How can an antibody grip a surface where positive and negative charges lie among nonpolar side chains and exposed backbone? That is the chemistry of this patch of helix, strand and loop on EmrR, a MarR/EmrR family transcriptional regulator from Caudoviricetes.

Target sequence: MITITKPVFSDNAKKVLKHLQENQGKDETFKDIAKAVHLTDKATNCIITSSLVRKGYAVRELQPDGGTNFIRLTDEGMKVDPEITVTYTK

Starting antibody Fv: VH: QVQLQQPGADLVRPGVSVKLSCKASGYTFTKGIMNWVKQRPGQGLEWIGMIFPLYDKARLSQKFKDKATLTVDKSSSTAYMQLSSPTSEDSAVYYCARSTRTNPALDYWGQGTLVTVSA VL: DIVLTQSPASLTVSLGQRATISCRASKSLFKEDENYLEWYQQKPGQPPKLLIYRASTLQSGIPARFSGSGSRTDFTLTINPVEADDVATYYCQQTRSAPYTFGGGTKLEIK

A model of the two together, with the target as the first chain:
């Protein structure tokens, strides 16, 4: 039996999550976030989908002009510790 | 409890504009989006458009761009749709239906207003 | 505009059996990790009622005998087992992009 502990969030996912937690209330698209955290638009959008939206930490908010969605944290996303780890046994 | 109240019927003369109302209750009006849907007798459903009360901004299907005008009164939590220059093709049931800014599904519907356009 | 094609146009089943209704989209409804396809039930003289959203999520208060499946362009509503209360017309709707178009409907009857 081997016990493995590893971070839930990659280094880049932590940057995105921390940015959103520190900037609650701002109207930011994934492109705005990418600029702020110094990542590409593609990498940032992928992180938002796979690490945040799919996990229930963020939602995409529809805009009235049909423009790019704003990214909002859920209550869970506001509370989650970006440094959390997961432990499992092989 | 979410409710959307619509008048049951409206008899309209051709060419005389009509304004349909939808009074919302049981939720924060500005967190929702109000959609309007047309259904002719014995026919399917047709999306007219939606309005964002928070922004006072509407989006209309291109088909209805010159036929319908969507407005809201935030103080009374009421959405309106005005039909301009009604013809017999505008005779239908008109529903208001709610969605949210993060979930576009129409989770609550009004009972609909039957508009009859007659000479 | 995204066109939704429902089949069959009408369907007759016996009580206790399975009903399957198809909705096919002219463009993928997959966006941002979700399929933006909703199912509604409409009984005569009533407004439509939301059954399923995002292709497969059961709306609160809807019996578990209703289920949705599929992805991208091909979607299915399943009613199993069919009960007398299910006599209605069923519509799909896409909400991937405005205008949020509906399918033509499927009328369910019980023999």
């Amino acid at each position: 039996m081997i016990t493995i502990t590893k971070p839930v969030f990659s280094d880049n996912a932590k940057k995105v999550l921390k940015h959103l937690q520190e900037n609650q209330g701002k109207d930011e698209t994934f492109k705005d976030i990418a600029k702020a955290v110094h990542l590409t638009d593609k990498a940032t959008n992928c992180i938002i989908t796979s690490s945040l939206v799919r996990k229930g930490y963020a939602v995409r908010e529809l805009q009235p002009d049909g423009g790019t969605n704003f990214i909002r944290l859920t209550d869970e996303g506001m509370k989650v510790d970006p440094e959390i780890t997961v432990t499992y046994t092989k | 409890q979410v409710q959307l109240q619509q008048p049951g019927a409206d008899l309209v003369r051709p060419g005389v504009s009509v304004k349909l109302s939808c009074k919302a209750s049981g939720y924060t009006f500005t967190k929702g989006i109000m959609n309007w849907v047309k259904q002719r007798p014995g026919q399917g459903l047709e999306w007219i458009g939606m309005i964002f009360p928070l922004y006072d901004k509407a989006r209309l299907s291109q088909k209805f761009k010159d036929k319908a005008t969507l407005t809201v009164d935030k103080s009374s939590s009421t959405a309106y749709m005005q039909l301009s220059s009604p013809t017999s093709e505008d005779s239908a049931v008109y529903y208001c239906a709610r969605s949210t800014r993060t979930n576009p599904a129409l989770d609550y519907w009004g009972q609909g207003t039957l508009v009859t356009v007659s000479a | 505009d995204i066109v939704l094609t429902q089949s069959p146009a009408s369907l007759t089943v016996s009580l206790g059996q399975r009903a399957t209704i198809s909705c096919r989209a002219s463009k993928s409804l997959f966006k941002e990790d979700e399929n933006y396809l909703e199912w509604y039930q409409q009984k005569p003289g009533q407004p439509p009622k939301l059954l399923i959203y995002r292709a497969s999520t059961l709306q609160s208060g809807i019996p578990a005998r209703f289920s949705g499946s599929g992805s991208r362009t091909d979607f299915t509503l399943t009613i199993n087992p069919v009960e007398a209360d299910d006599v209605a017309t069923y519509y799909c709707q896409q909400t991937r992009s405005a205008p949020y178009t509906f399918g033509g409907g499927t009328k369910l009857e019980i023999k």

All structures and outcomes here come from computation, not experiment. Numbering is sequential along each chain, and antibody residues are marked heavy or light. Each round edits the baseline, the best design so far.

Problem: Light Y100 only grazes target L62. What does light Y100->L do?

Solution: It is predicted to be neutral, and the baseline stands. Leucine makes no lasting contact, while heavy R59 gains a hydrogen bond to the target P64 backbone and heavy P104 meets target L62. The tyrosine seems dispensable in this setting.

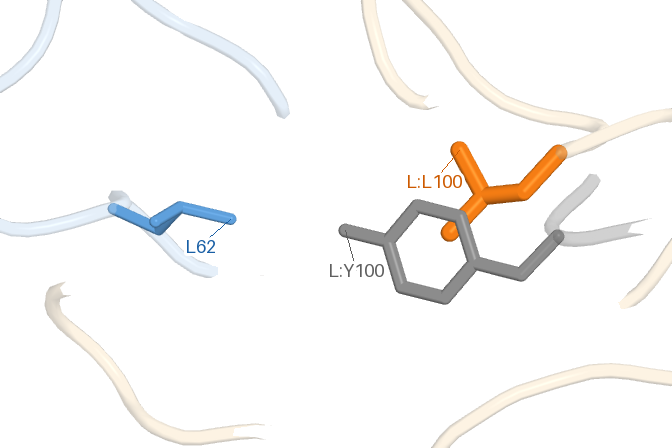
Light Y100->L near target L62, with the old side chain gray, the new one orange and target residues blue. These views use one predicted model apiece and draw its polar contacts as dashes; only those that persist from model to model count as bonds in the text.

Problem: Heavy F52 rests against target L62, Q63 and P64, while heavy P53 has no stable contact. How does heavy F52->Y + P53->V fare?

Solution: It ranks worse and is dropped. Tyrosine keeps only target P64, which heavy K57 loses. New contacts elsewhere, including hydrogen bonds from light K31, apparently cannot compensate. The hydroxyl may suit this nonpolar patch poorly, or removing proline may alter the loop.

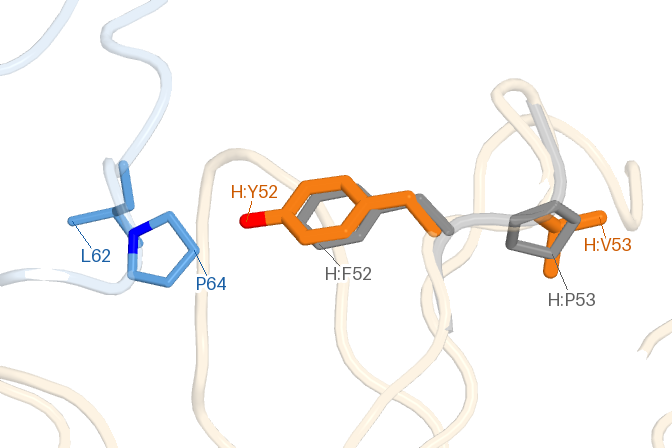
Heavy F52->Y + P53->V near target L62 and P64, with the old binder overlaid on the new pose.

Problem: Heavy R101 forms a salt bridge with target E61 and a backbone hydrogen bond with L62. Heavy F52 covers target L62 through P64, and light Y100 grazes L62. What about heavy F52->N + heavy R101->K + light Y100->L?

Solution: Computed binding goes down, so the baseline stays. No reliable pose emerges, leaving no contacts to explain the decline.

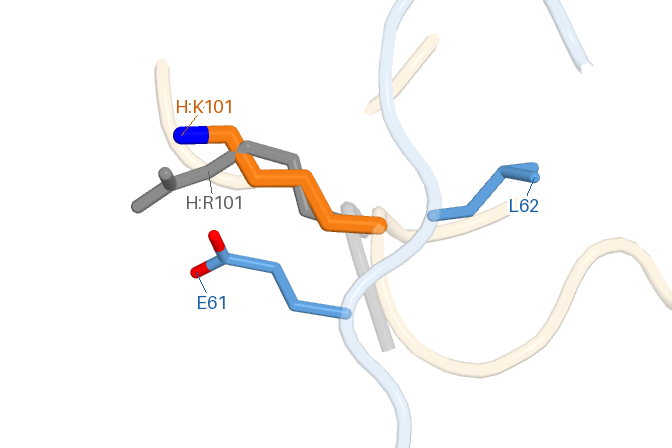
Heavy R101->K with target E61 and L62.

Problem: Heavy I33 brushes target L62, and heavy P104 has no steady partner. What follows from heavy I33->V + P104->I?

Solution: The pair ranks better and becomes the baseline. Heavy I104 now brushes target L62, while heavy V33 does not. So small an exchange hardly explains the gain, and neither edit can claim it alone.

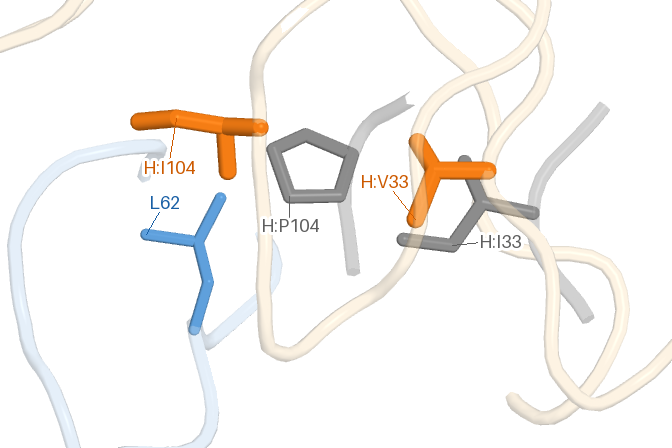
Heavy I33->V + P104->I around target L62.

Problem: Heavy T102 lies against target V59 and E61. What happens when heavy T102->G removes its side chain?

Solution: The edit is predicted to be tolerated but is not kept. Glycine only skims target V59, R60 and E61, suggesting that threonine's packing contributes little.

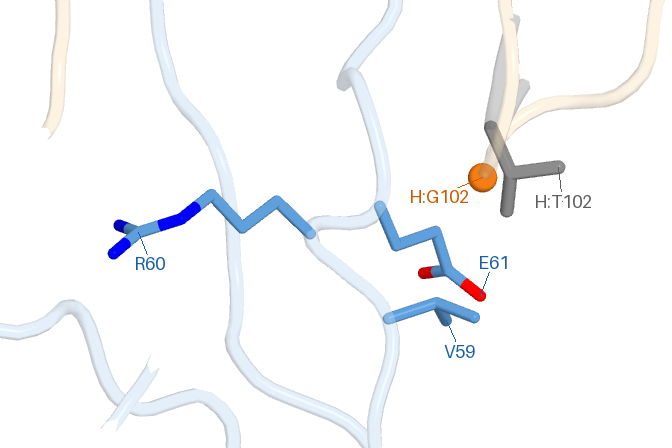
Heavy T102->G beside target V59, R60 and E61.

Problem: Heavy Y55 and K57 both press against target P64. How does heavy Y55->K + K57->F, exchanging ring and charge, compare?

Solution: It ranks far worse and is discarded. Phenylalanine still meets target P64, but the new lysine scarcely reaches it, and heavy F52 loses target Q63. Despite contacts gained elsewhere, the placement of rings around this proline probably matters.

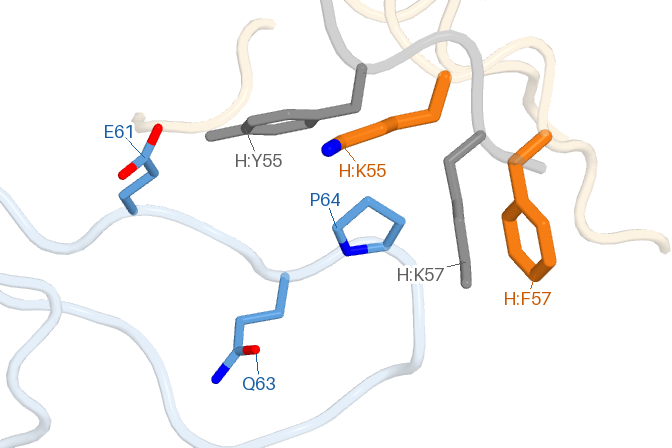
Heavy Y55->K + K57->F with target E61, Q63 and P64.

Problem: In this baseline, light Y100 hydrogen-bonds to the target G66 backbone, while light R96 has no lasting contact. What comes of light R96->L + Y100->L?

Solution: The pair is predicted to be highly damaging and is dropped. Neither leucine engages the target. Since light Y100->L was neutral earlier, the cost may reflect the missing arginine, the tyrosine's newer hydrogen bond, or both.

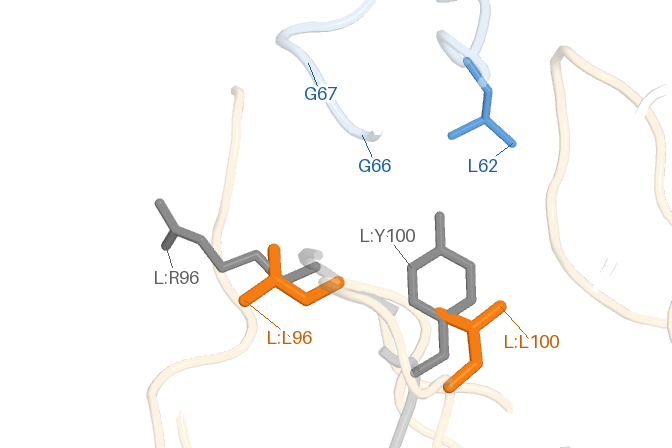
Light R96->L + Y100->L near target L62, G66 and G67.

Problem: Heavy R59 hydrogen-bonds to the target D65 backbone, light D33 rests on target T49, and light Y36 has no steady partner. What does heavy R59->Y + light D33->T + light Y36->F do?

Solution: Computed binding goes down sharply, and the baseline holds. The pose shifts: heavy Y59 meets target P64, light F36 meets target L62, and light T33 sits free. Heavy F52 loses target L62 and Q63, and heavy Y55 loses P64, so the new packing seems a poor trade.

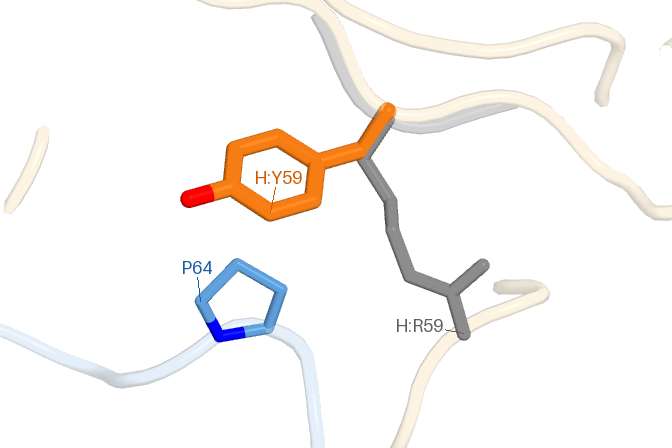
Heavy R59->Y by target P64, with the old binder overlaid on the new pose.

Problem: Light E32 forms a salt bridge with target R60, touches N45 and hydrogen-bonds to N69. What if light E32->D shortens it?

Solution: This is predicted to boost binding and is carried forward. Aspartate keeps the salt bridge, gives up target N69, and gains a hydrogen bond to N45 and a backbone hydrogen bond with T49. The shorter acid probably fits more closely against the helix.

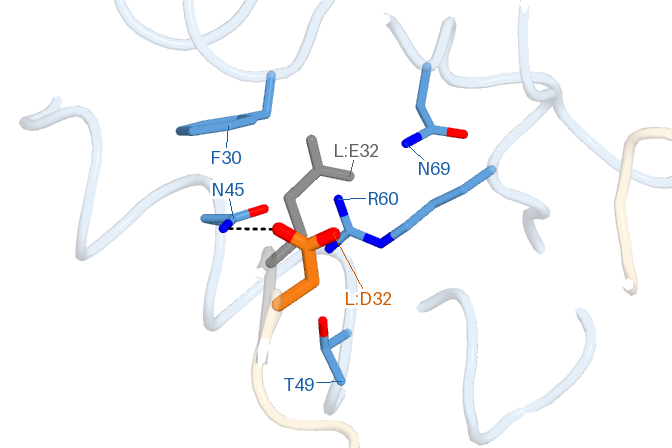
Light E32->D among target F30, N45, T49, R60 and N69.

Problem: Heavy G32 has no stable contact, heavy F52 spans target L62 through P64, and heavy I104 brushes L62. Where does heavy G32->Y + F52->Y + I104->P rank?

Solution: It ranks far worse and is set aside. Heavy Y32 and P104 find no partner, and heavy Y52 again loses target L62. That repetition hints at a preference for phenylalanine, though the edit is not isolated.

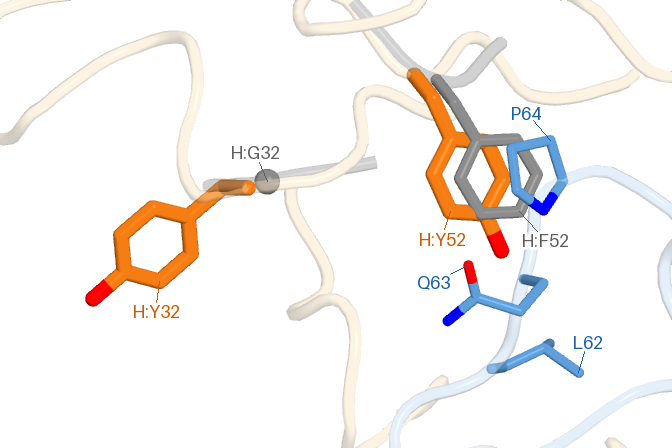
Heavy G32->Y + F52->Y with target L62, Q63 and P64.

Problem: Heavy V33 makes no lasting contact. Does reverting it with heavy V33->I matter?

Solution: Computed binding is about level, so valine stays. Isoleucine grazes target L62, apparently too faintly to count.

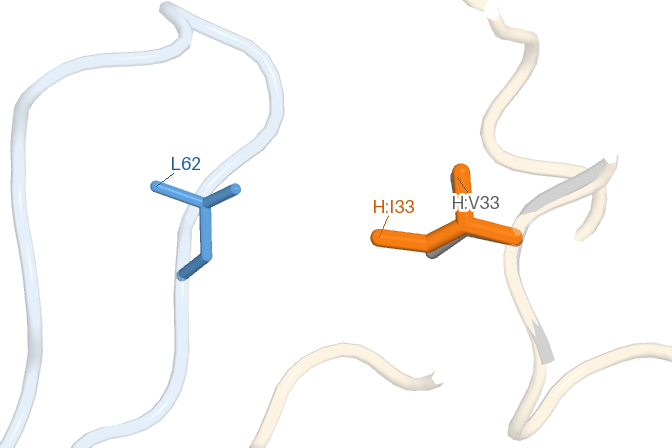
Heavy V33->I near target L62.

Problem: Neither heavy V33 nor light F30 steadily touches the target. What about heavy V33->I + light F30->Y?

Solution: The pair is predicted to be neutral and is not adopted. Isoleucine again skims target L62 and tyrosine finds no partner, so both positions look peripheral.

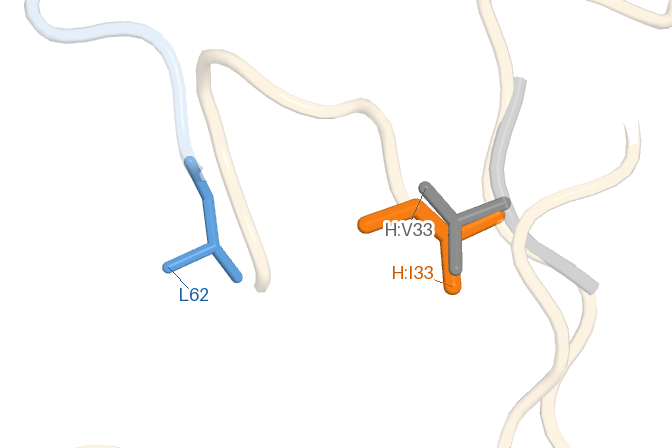
Heavy V33->I beside target L62.

Problem: Heavy F52 covers target L62 through P64, light D32 engages target N45, T49 and R60, and light Y36 now brushes R60. How does heavy F52->D + light D32->E + light Y36->G fare?

Solution: It is predicted to diminish binding greatly and is rejected. Heavy D52 and light G36 make no stable contact, while light E32 keeps target R60 but trades N45 and T49 for F30 and N69. Heavy R101 also loses its salt bridge. Replacing a packed ring with a charge is one likely cost among several.

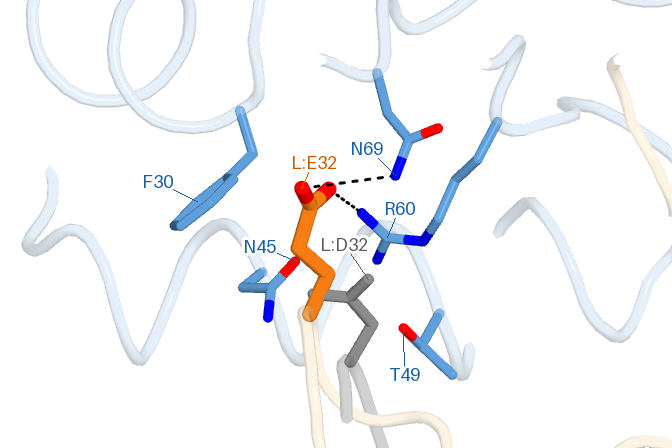
Light D32->E among target F30, N45, T49, R60 and N69.

Problem: Heavy L54 and light A98 lack steady contacts, and heavy I104 grazes target L62. What results from heavy L54->E + heavy I104->P + light A98->L?

Solution: Computed binding goes up, and all three edits enter the baseline. Light L98 settles on target G66, while heavy E54 and P104 sit free. Heavy R101 adds hydrogen bonds to target Q63 and the L62 backbone, and heavy T102 loses target E61. Leucine may help by covering backbone that glycine leaves exposed, but the credit belongs to the set.

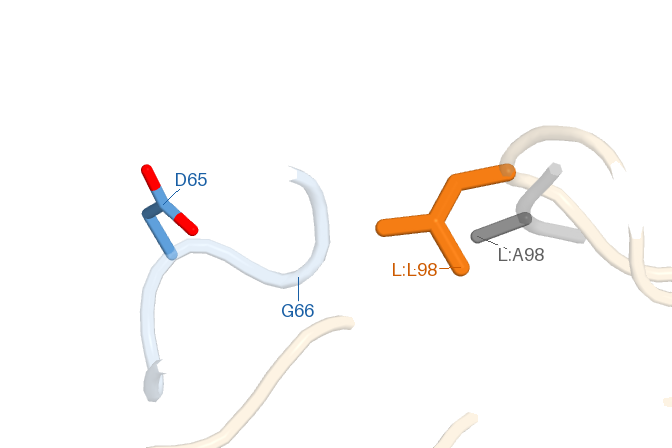
Light A98->L next to target D65 and G66.

Problem: Heavy R101 pairs with target E61 and hydrogen-bonds to L62 and Q63. What does heavy R101->E do?

Solution: It is predicted to be strongly deleterious, so arginine stays. The pose shifts, and although the backbone pairing with target L62 survives, the side-chain hydrogen bonds vanish. Glutamate lies close to target E61, making repulsion a likely cause.

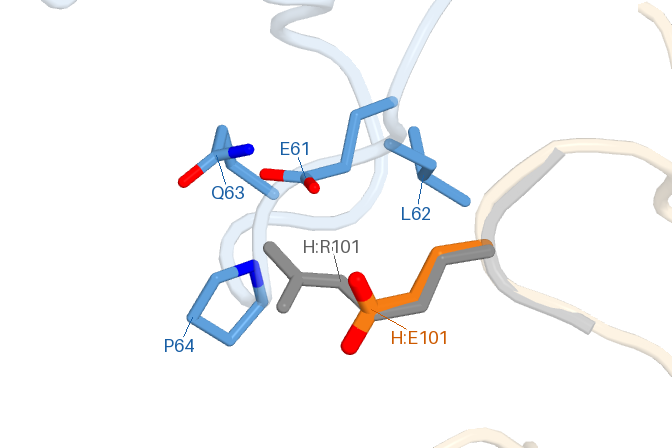
Heavy R101->E with target E61, L62, Q63 and P64.

Problem: Heavy F52 rests on target L62 through P64, heavy R101 engages target E61 through Q63, and light D32 holds target N45, T49 and R60. What about heavy F52->L + heavy R101->Y + light D32->Q?

Solution: The design ranks far worse and is dropped. Its pose is too uncertain to read contacts from, though removing both charges plausibly contributes.

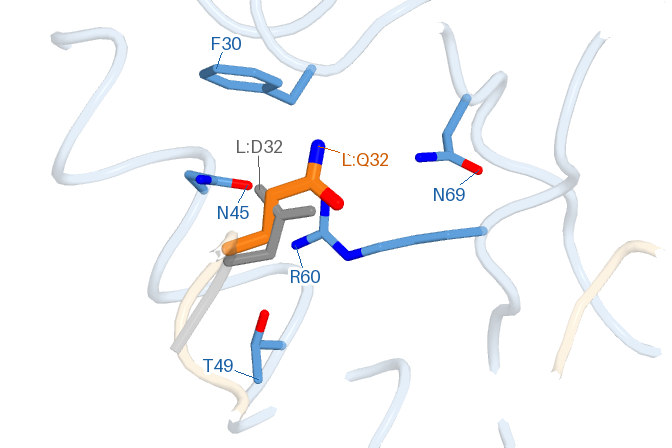
Light D32->Q with target F30, N45, T49, R60 and N69.

Problem: Heavy R101 bridges to target E61 and bonds to L62 and Q63, while heavy T102 touches target V59. How does heavy R101->K + T102->E compare?

Solution: The pair is predicted to be tolerated, leaving the baseline unchanged. Lysine lies against target E61 without a salt bridge and keeps the backbone bond to L62. Glutamate rests on target V59, close to E61. The salt bridge thus seems dispensable here, and an acid appears easier to accommodate at heavy 102 than at 101.

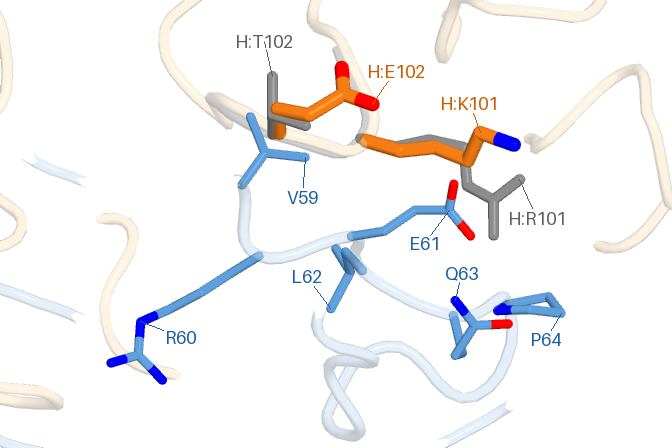
Heavy R101->K + T102->E along target V59 through P64.

The best design carries heavy I33->V + heavy L54->E + light E32->D + light A98->L, with heavy 104 back to proline. It ranks far better than the start, and its interface is predicted with confidence.

Final sequence: VH: QVQLQQPGADLVRPGVSVKLSCKASGYTFTKGVMNWVKQRPGQGLEWIGMIFPEYDKARLSQKFKDKATLTVDKSSSTAYMQLSSPTSEDSAVYYCARSTRTNPALDYWGQGTLVTVSA VL: DIVLTQSPASLTVSLGQRATISCRASKSLFKDDENYLEWYQQKPGQPPKLLIYRASTLQSGIPARFSGSGSRTDFTLTINPVEADDVATYYCQQTRSLPYTFGGGTKLEIK

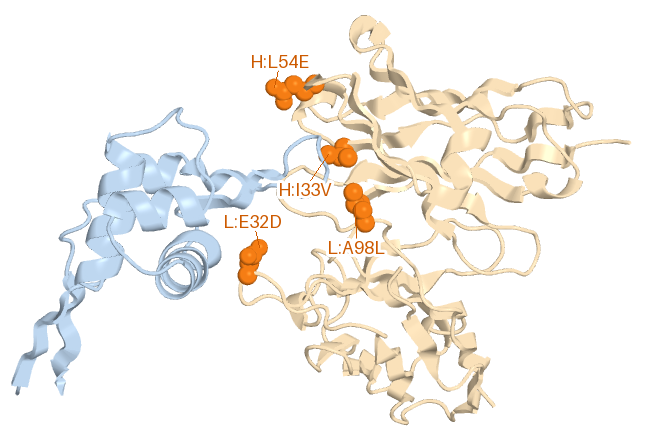
The final complex, with the target pale blue, the binder pale orange and side chains that differ from the start as orange spheres.

So what does this target want? The predictions favor aromatic packing along target L62 through P64, from phenylalanine at heavy 52 and tyrosine at heavy 55, supported by heavy K57 and by heavy R59 at target D65. That evidence comes from combined edits. Single edits favor arginine over glutamate at heavy 101, facing target E61, and aspartate over glutamate at light 32, facing target R60 and N45. Lysine also appears acceptable at heavy 101, at least alongside heavy E102.

At the edges, the best model places light L98 on target G66, light D33 against target T49, and light E34 in a salt bridge with target R54. Heavy 33 and 102 look permissive. The predictions argue against an acid at heavy 101, combinations that disturb the rings around target P64, and paired leucines at light 96 and 100.